Designing a nanobody against a bacterial regulatory protein

Target, a bacterial regulatory protein or one domain of it: MMISIGYRNYLLAERIVAIVSPETRPTRNLIAGAKERGMLVDATMGKKTKSVIVTNSNHVVLSANSADTIVHRIEMSGEKIRVDEEN

Starting nanobody, numbered sequentially along the chain: QVQLVETGGGLVQAGGSLRLSCAASGNISSIKAMGWFRQAPGKQRELVAAIVGGILLYYADSVKGRFTISRDNTKGSVYLQMNSLKPEDTAVYYCAASRSPYNPGEYDYWGRGTQVTVSS

The two are predicted to dock like this:
């Protein structure tokens, strides 16, 4: 099942481990570690990062959509209710 | 240096399907994103679908739900399954590859293209 993370970028919901705020020191360390490993994927299209997505392949994905928006999309996918997209 | 070769194009009736394949050779371990672009006569080239970082999927709005991009994990080959084809899908389809996991639409390597023609 594909979940939108903005700008026509999608992740398979089963690959998402965690969605966290970009604004904390632990999250900044997570991003830096992923970048050093070559496993950082930037899906913001140059816009401000609003969420950081940890995946089960150790990739870290940056999104311009908020964590709440993405979580809402995941929750609503089981009810087949269309959700508004922020981008 | 990477070379990309597209196959699977051709003529198909509207509502039909085609599967495009892209074989990559050379330094394929350097490739972080692969995608399909298309260009119809007189139109700008547009990104149709891509896989970025082996995990992030992109689809243009015009093809979402009809086209599926996939990748062979062992060979770096990429495929485009095109279903429910429309005359508007008629174009030359190009495989492209990028050495960067960031997807701003910039790709380093390009195939020569394969023609897809959808008749009504």
């Amino acid at each position: 099942m594909m979940i939108s993370i903005g700008y026509r970028n999608y992740l398979l919901a089963e690959r998402i481990v965690a969605i966290v705020s970009p604004e904390t020191r632990p999250t900044r360390n997570l991003i830096a570690g992923a970048k050093e490993r070559g496993m950082l994927v930037d899906a913001t299209m140059g816009k401000k990062t609003k969420s950081v997505i940890v995946t089960n392949s150790n990739h870290v994905v940056l999104s311009a959509n908020s964590a709440d928006t993405i979580v809402h999309r995941i929750e609503m996918s089981g009810e087949k209710i269309r959700v508004d997209e922020e981008n | 240096q990477v070379q990309l070769v597209e196959t699977g194009g051709g003529l198909v009736q509207a509502g039909g399907s085609l599967r495009l394949s892209c074989a990559a050779s050379g330094n394929i371990s350097s490739i972080k994103a692969m995608g399909w672009f298309r260009q119809a006569p007189g139109k700008q080239r547009e990104l149709v679908a891509a896989i970025v970082g082996g995990i992030l999927l992109y689809y243009a709005d015009s093809v979402k739900g009809r086209f599926t991009i996939s990748r062979d994990n062992t060979k770096g080959s990429v495929y485009l399954q095109m279903n429910s084809l429309k005359p508007e899908d008629t174009a030359v389809y190009y495989c492209a590859a990028s050495r960067s996991p960031y997807n701003p639409g910039e790709y380093d390597y390009w195939g020569r293209g394969t023609q897809v023609t959808v008749s009504s």

All structures and binding changes here are computed rather than measured, with each outcome reflecting a model's assessment of the variant's interface.

1. The first candidate is L56→F, and predicted affinity falls sharply. The binder's L56, in CDR2, nestles among target residues I5, N9, L11, V41 and A43. With phenylalanine the model cannot place the nanobody reliably, which suggests that this mostly hydrophobic pocket has no room for a rigid ring. Leucine stays.

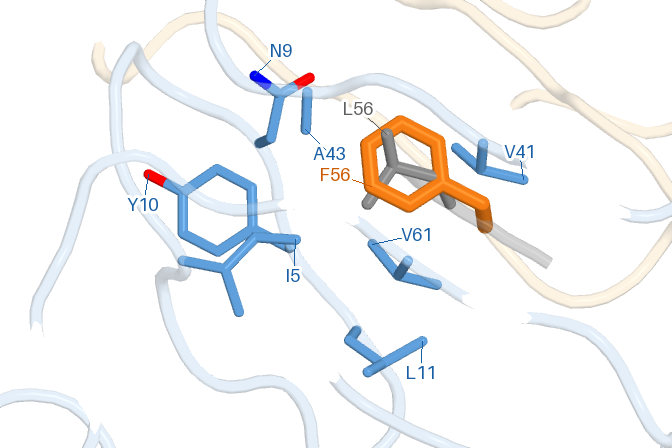
L56→F near target I5, N9, L11, V41 and A43, with the old side chain gray, the new one orange and target residues blue. In every panel, a dashed line is a polar contact in that particular model; a bond that most other predictions lack is treated as absent in the text.

2. Next door, L57→F is predicted to boost binding. Both residues lie against the target's M2 and form a main-chain hydrogen bond with its Y10, although phenylalanine gives up the packing on Y10. A broader face against methionine may help, but the contacts show no clear reason for the gain. This becomes the best design so far.

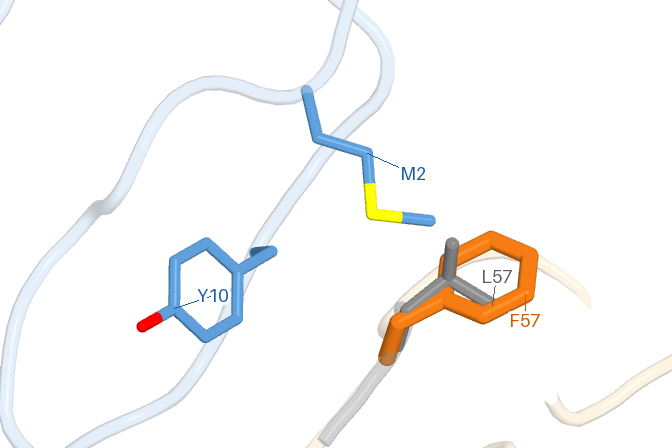
L57→F beside target M2 and Y10.

3. With F57→Y/Y58→E, computed binding goes down steeply. Y57 keeps the existing contacts and adds packing on target Y10 and L12. E58 rests against target R8, as the tyrosine did, but forms no salt bridge despite its opposite charge. Losing the ring at 58 may be the cost, though the two effects cannot be separated. Neither mutation is kept.

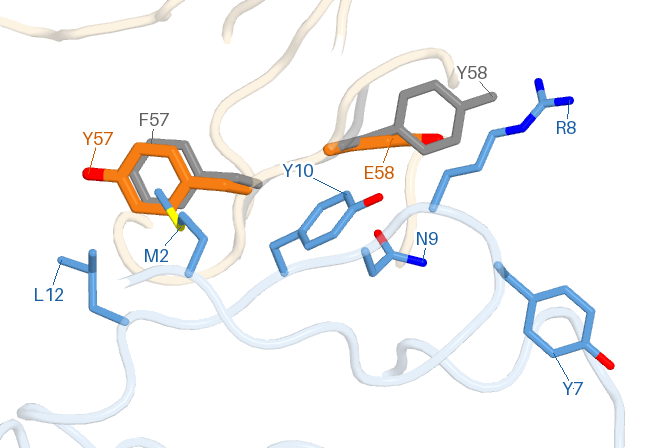
F57→Y/Y58→E with target M2, R8, Y10 and L12.

4. L56→A brings a large decrease in predicted affinity. Where leucine fills the pocket around target I5, L11, V41 and A43, alanine only grazes Y10, L11 and V41. A methyl group probably leaves too much space empty, and L56 remains.

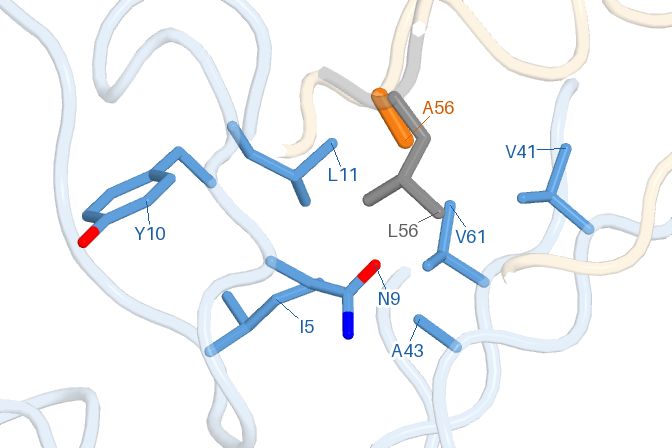
L56→A among target I5, Y10, L11, V41 and A43.

5. Predicted affinity increases with G54→D/P104→I. In CDR2, G54 has no stable contact, while aspartate brushes the target's positively charged R15, and the binder's I55 now packs on that arginine too. In CDR3, isoleucine takes over proline's contact with target M45. Charge complementarity and a larger hydrophobic side chain could both contribute, and the pair is carried forward.

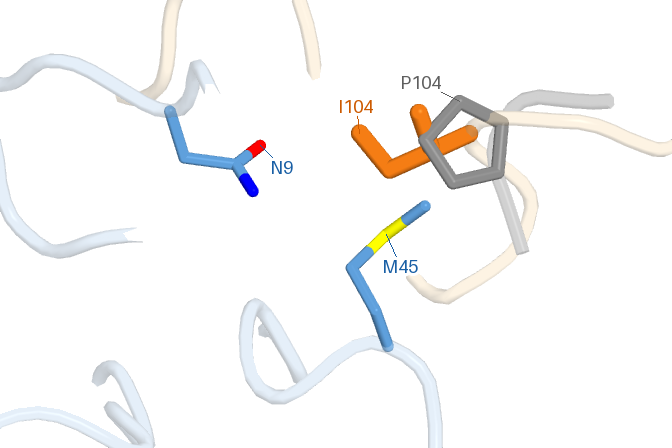
P104→I with target N9 and M45.

6. Y59→R/I104→V is predicted to diminish binding severely. The binder's Y59 packs on target Y10 and bonds through its backbone to R8, while I104 meets M45. The variant has no dependable pose to inspect. Replacing a ring with a positive charge near R8 looks the more disruptive change, but that is an inference. Both are discarded.

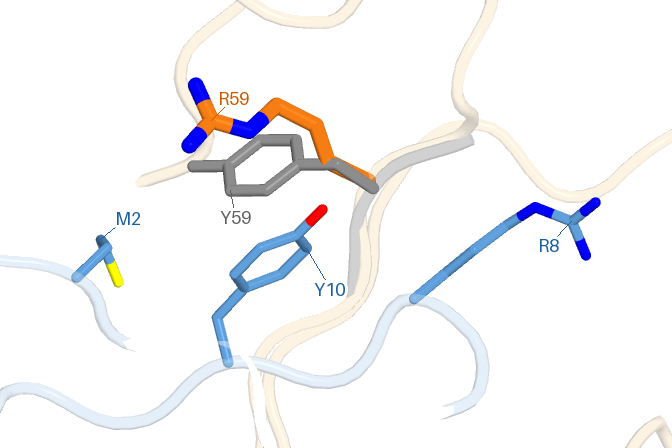
Y59→R, overlaid on the earlier design's pose, with target M2, R8 and Y10.

7. For F57→L/Y58→K, predicted affinity drops a long way. F57 covers target M2 and L12, and Y58 leans on R8, but the model finds no convincing arrangement once they are replaced. The starting design docks with L57, so suspicion falls on lysine, which R8 could repel. The best design so far stands.

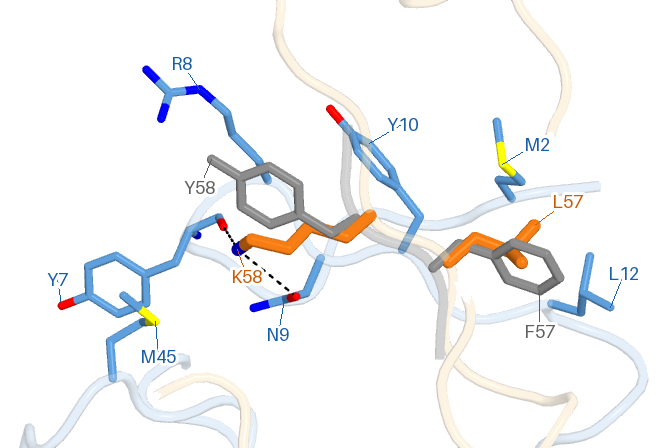
F57→L/Y58→K near target M2, R8, Y10 and L12.

8. L56→S sends computed binding far down. Like alanine, serine makes only glancing contact with target Y10, L11 and V41. It is small and polar, so it presumably cannot replace leucine's hydrophobic packing, and it is not adopted.

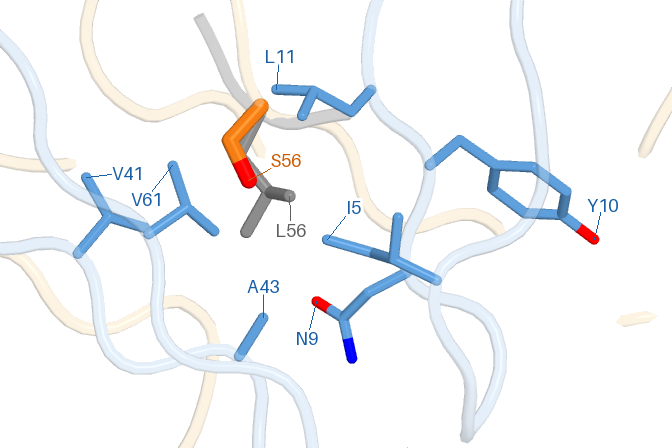
L56→S with target I5, Y10, L11, V41 and A43.

9. With L56→N, predicted affinity decreases greatly. Leucine's pocket contacts give way to an uncertain pose. Asparagine is close to leucine in size, so this position seems to need nonpolar character as well as the proper volume. L56 is retained.

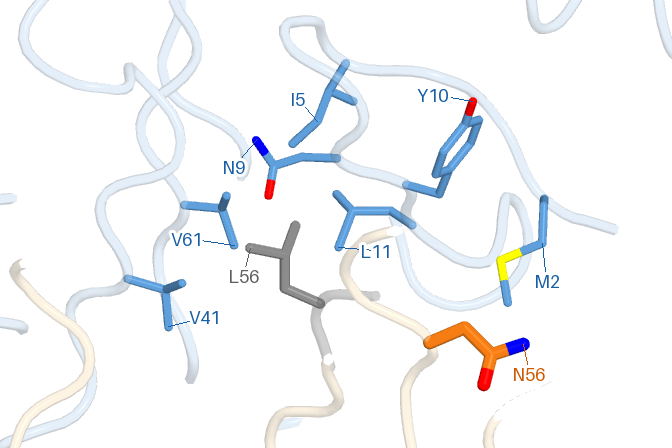
L56→N, overlaid on the earlier design's pose, near target I5, N9, L11 and V41.

10. D54→T is predicted to diminish binding. Aspartate's light touch on target R15 disappears, and threonine finds no lasting partner. Even a loosely placed negative charge may be useful near that arginine, so D54 stays.

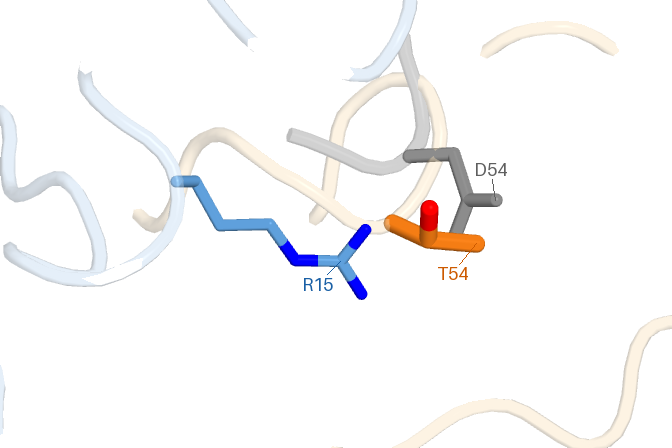
D54→T beside target R15.

11. In CDR3, Y102→E makes predicted affinity rise. Tyrosine simply packs on target L40. Glutamate keeps that contact, forms a salt bridge with K35 and makes main-chain hydrogen bonds with L40 and D42, plausibly fastening the loop to this strand. The binder's D54 also gains a hydrogen bond to target R15, its I55 meets L11 and its P101 meets G38. These gains apparently outweigh G53's lost bond to target H59 and L56's lost packing on I5 and V41. This is now the best design so far.

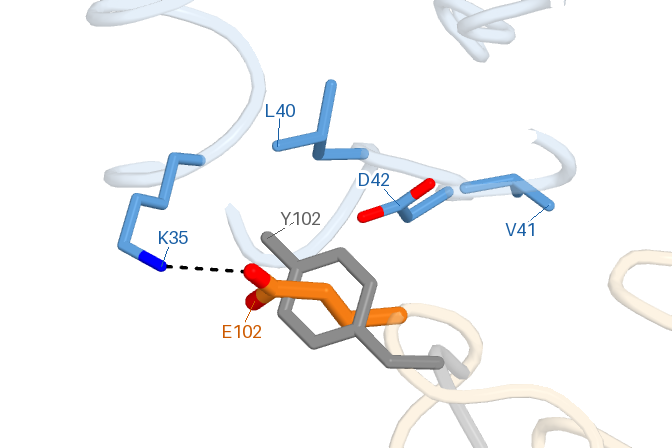
Y102→E with target K35, L40, V41 and D42.

12. Computed binding goes down with G53→L/Y58→W. Leucine packs on target V41 and H59, whereas glycine only skims S57 and H59. Tryptophan keeps the R8 contact, reaches N9 and hydrogen-bonds to the backbone of Y7. Although L56 recovers pocket contacts, the binder's I55, F57 and Y59 lose target L11, L12 and M2, respectively. The added bulk may shift CDR2, and the pair is dropped.

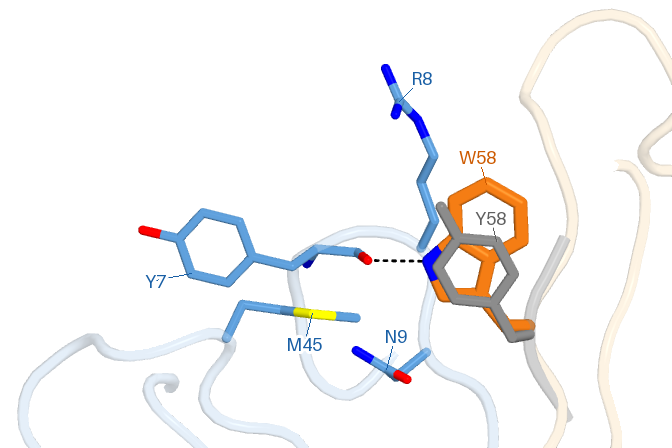
Y58→W near target Y7, R8 and N9.

13. G53→S/I55→V leaves predicted affinity essentially unchanged. Serine settles against target H59, while the shorter valine keeps H59 but loses isoleucine's contacts with L11, R15 and T55. The binder's L56 packs more fully, and its E102 loses the main-chain bonds. Gains and losses may cancel, and neither mutation is taken up.

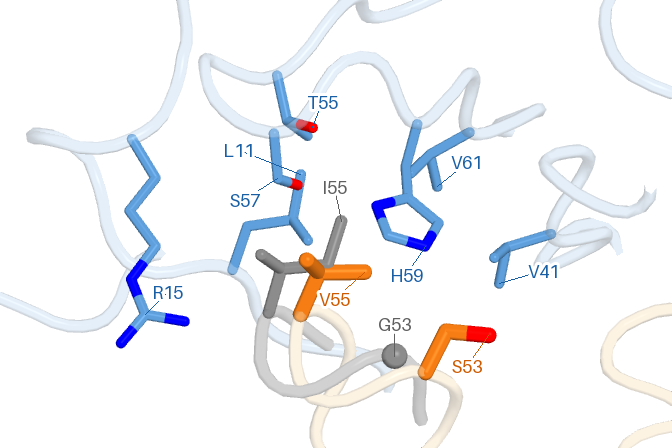
G53→S/I55→V with target L11, R15, T55, S57 and H59.

14. For G53→V alone, computed binding goes up. Valine turns glycine's faint touch on target H59 into real packing. The binder's I55 gains a main-chain bond with target L12 and its L56 regains V41, although D54's bond to R15 and some CDR3 packing are lost. A compact branched residue may fill the gap and steady the loop. V53 joins the best design so far.

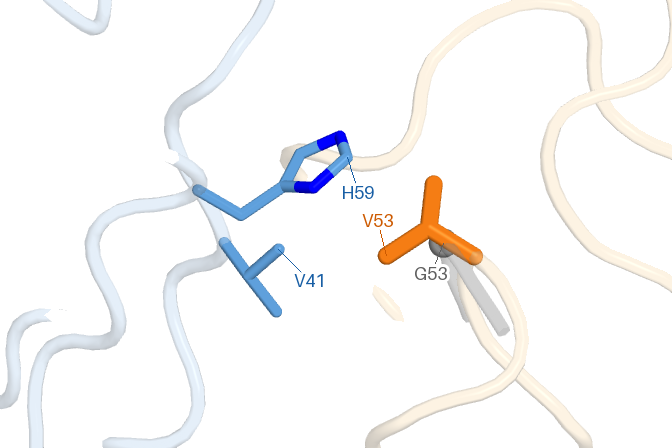
G53→V beside target V41 and H59.

15. Predicted affinity falls with V52→L. Either side chain packs on target V41, but with leucine the binder loses the main-chain bonds from I55 to target L12 and from E102 to L40, along with E102's packing there. The longer residue probably nudges both loops out of place, so V52 is kept.

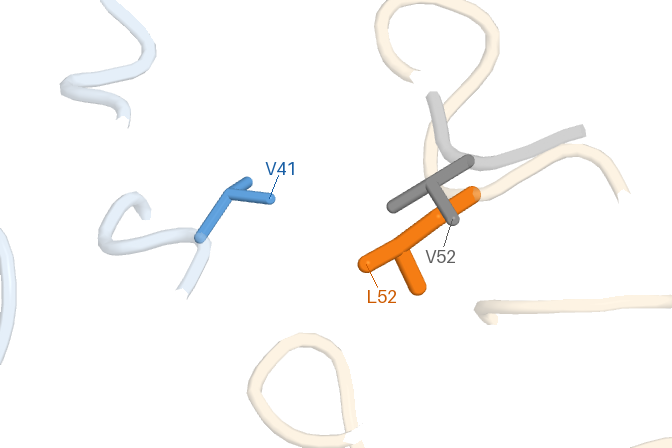
V52→L next to target V41.

16. F57→L/Y58→N is predicted to diminish binding substantially. Leucine holds target M2 but lets go of L12. Asparagine preserves tyrosine's contacts with R8, including a hydrogen bond, and adds a bond to N9. Meanwhile the binder's L56, Y59 and D61 lose packing on target V41, M2 and R8, respectively. Extra hydrogen bonding seems a poor trade for the two rings, and the pair is set aside.

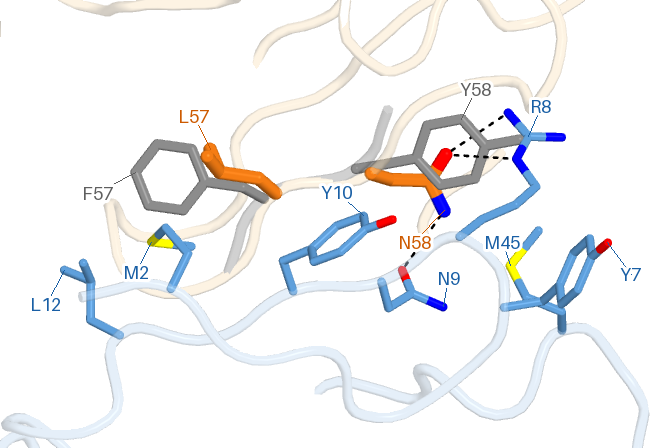
F57→L/Y58→N with target M2, R8, N9 and L12.

17. With I55→V/I104→G, predicted affinity plunges. Valine again holds only target H59, giving up L11, R15, T55 and the backbone bond to L12. Glycine loses I104's contact, now with target A43, and the salt bridge from E102 to target K35 also goes. Since V55 appears in the neutral candidate 13, a floppier CDR3 may be responsible, but the backgrounds differ. Both isoleucines stay.

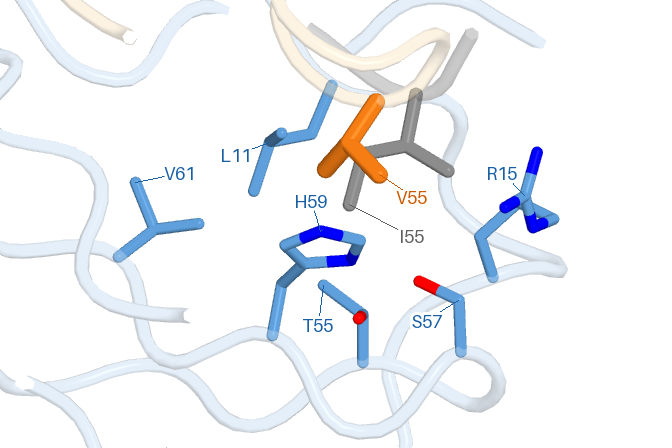
I55→V among target L11, R15, T55 and H59.

18. P101→D causes a large fall in predicted affinity. Proline and aspartate both just skirt target G38, L40, V41 and D42, so direct contacts explain little. Elsewhere, the binder's V52 loses target V41, and its I55 loses R15 and the bond to L12. Proline may brace CDR3, or aspartate may be repelled by D42. P101 remains.

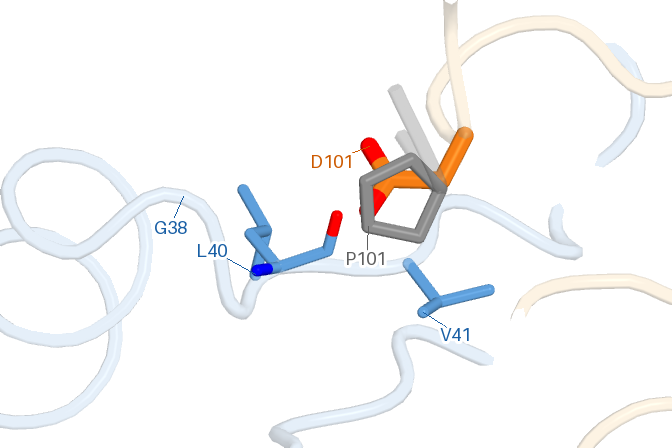
P101→D near target G38, L40 and V41.

The best design overall is candidate 14, which carries G53→V/G54→D/L57→F/Y102→E/P104→I. It has a confidently modelled interface and far higher predicted affinity than the start.

Final nanobody: QVQLVETGGGLVQAGGSLRLSCAASGNISSIKAMGWFRQAPGKQRELVAAIVVDILFYYADSVKGRFTISRDNTKGSVYLQMNSLKPEDTAVYYCAASRSPENIGEYDYWGRGTQVTVSS

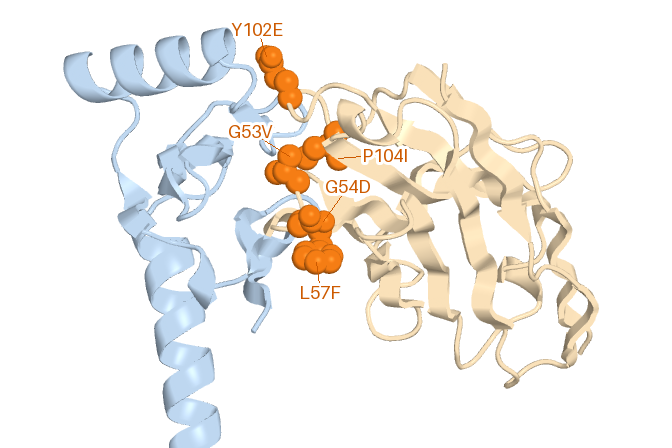
The final complex, with the target pale blue, the binder pale orange and side chains that differ from the start as orange spheres.

The predictions favor a CDR2 that runs along the target's R8 to L12 segment, held by backbone bonds from binder positions 55, 57 and 59. At its center, leucine at 56 fits against target N9, L11 and V41, and the larger, smaller and polar replacements tried all fare much worse. Around it, the model prefers valine at 52 and 53 against target V41 and H59, aspartate at 54 near R15, and phenylalanine at 57 over M2 and L12. The binder's I55, Y58 and Y59 look worth keeping, though they are only changed alongside other residues. In the framework, D61 pairs with target R8 and K64 rests on Y10.

In CDR3, the predictions favor proline at 101 and glutamate at 102 facing target K35, with isoleucine at 104 near A43 less firmly supported. They argue against extra bulk at 52, aspartate at 101 and, more tentatively, positive charges near target R8 or trading CDR2's aromatic rings for polar side chains.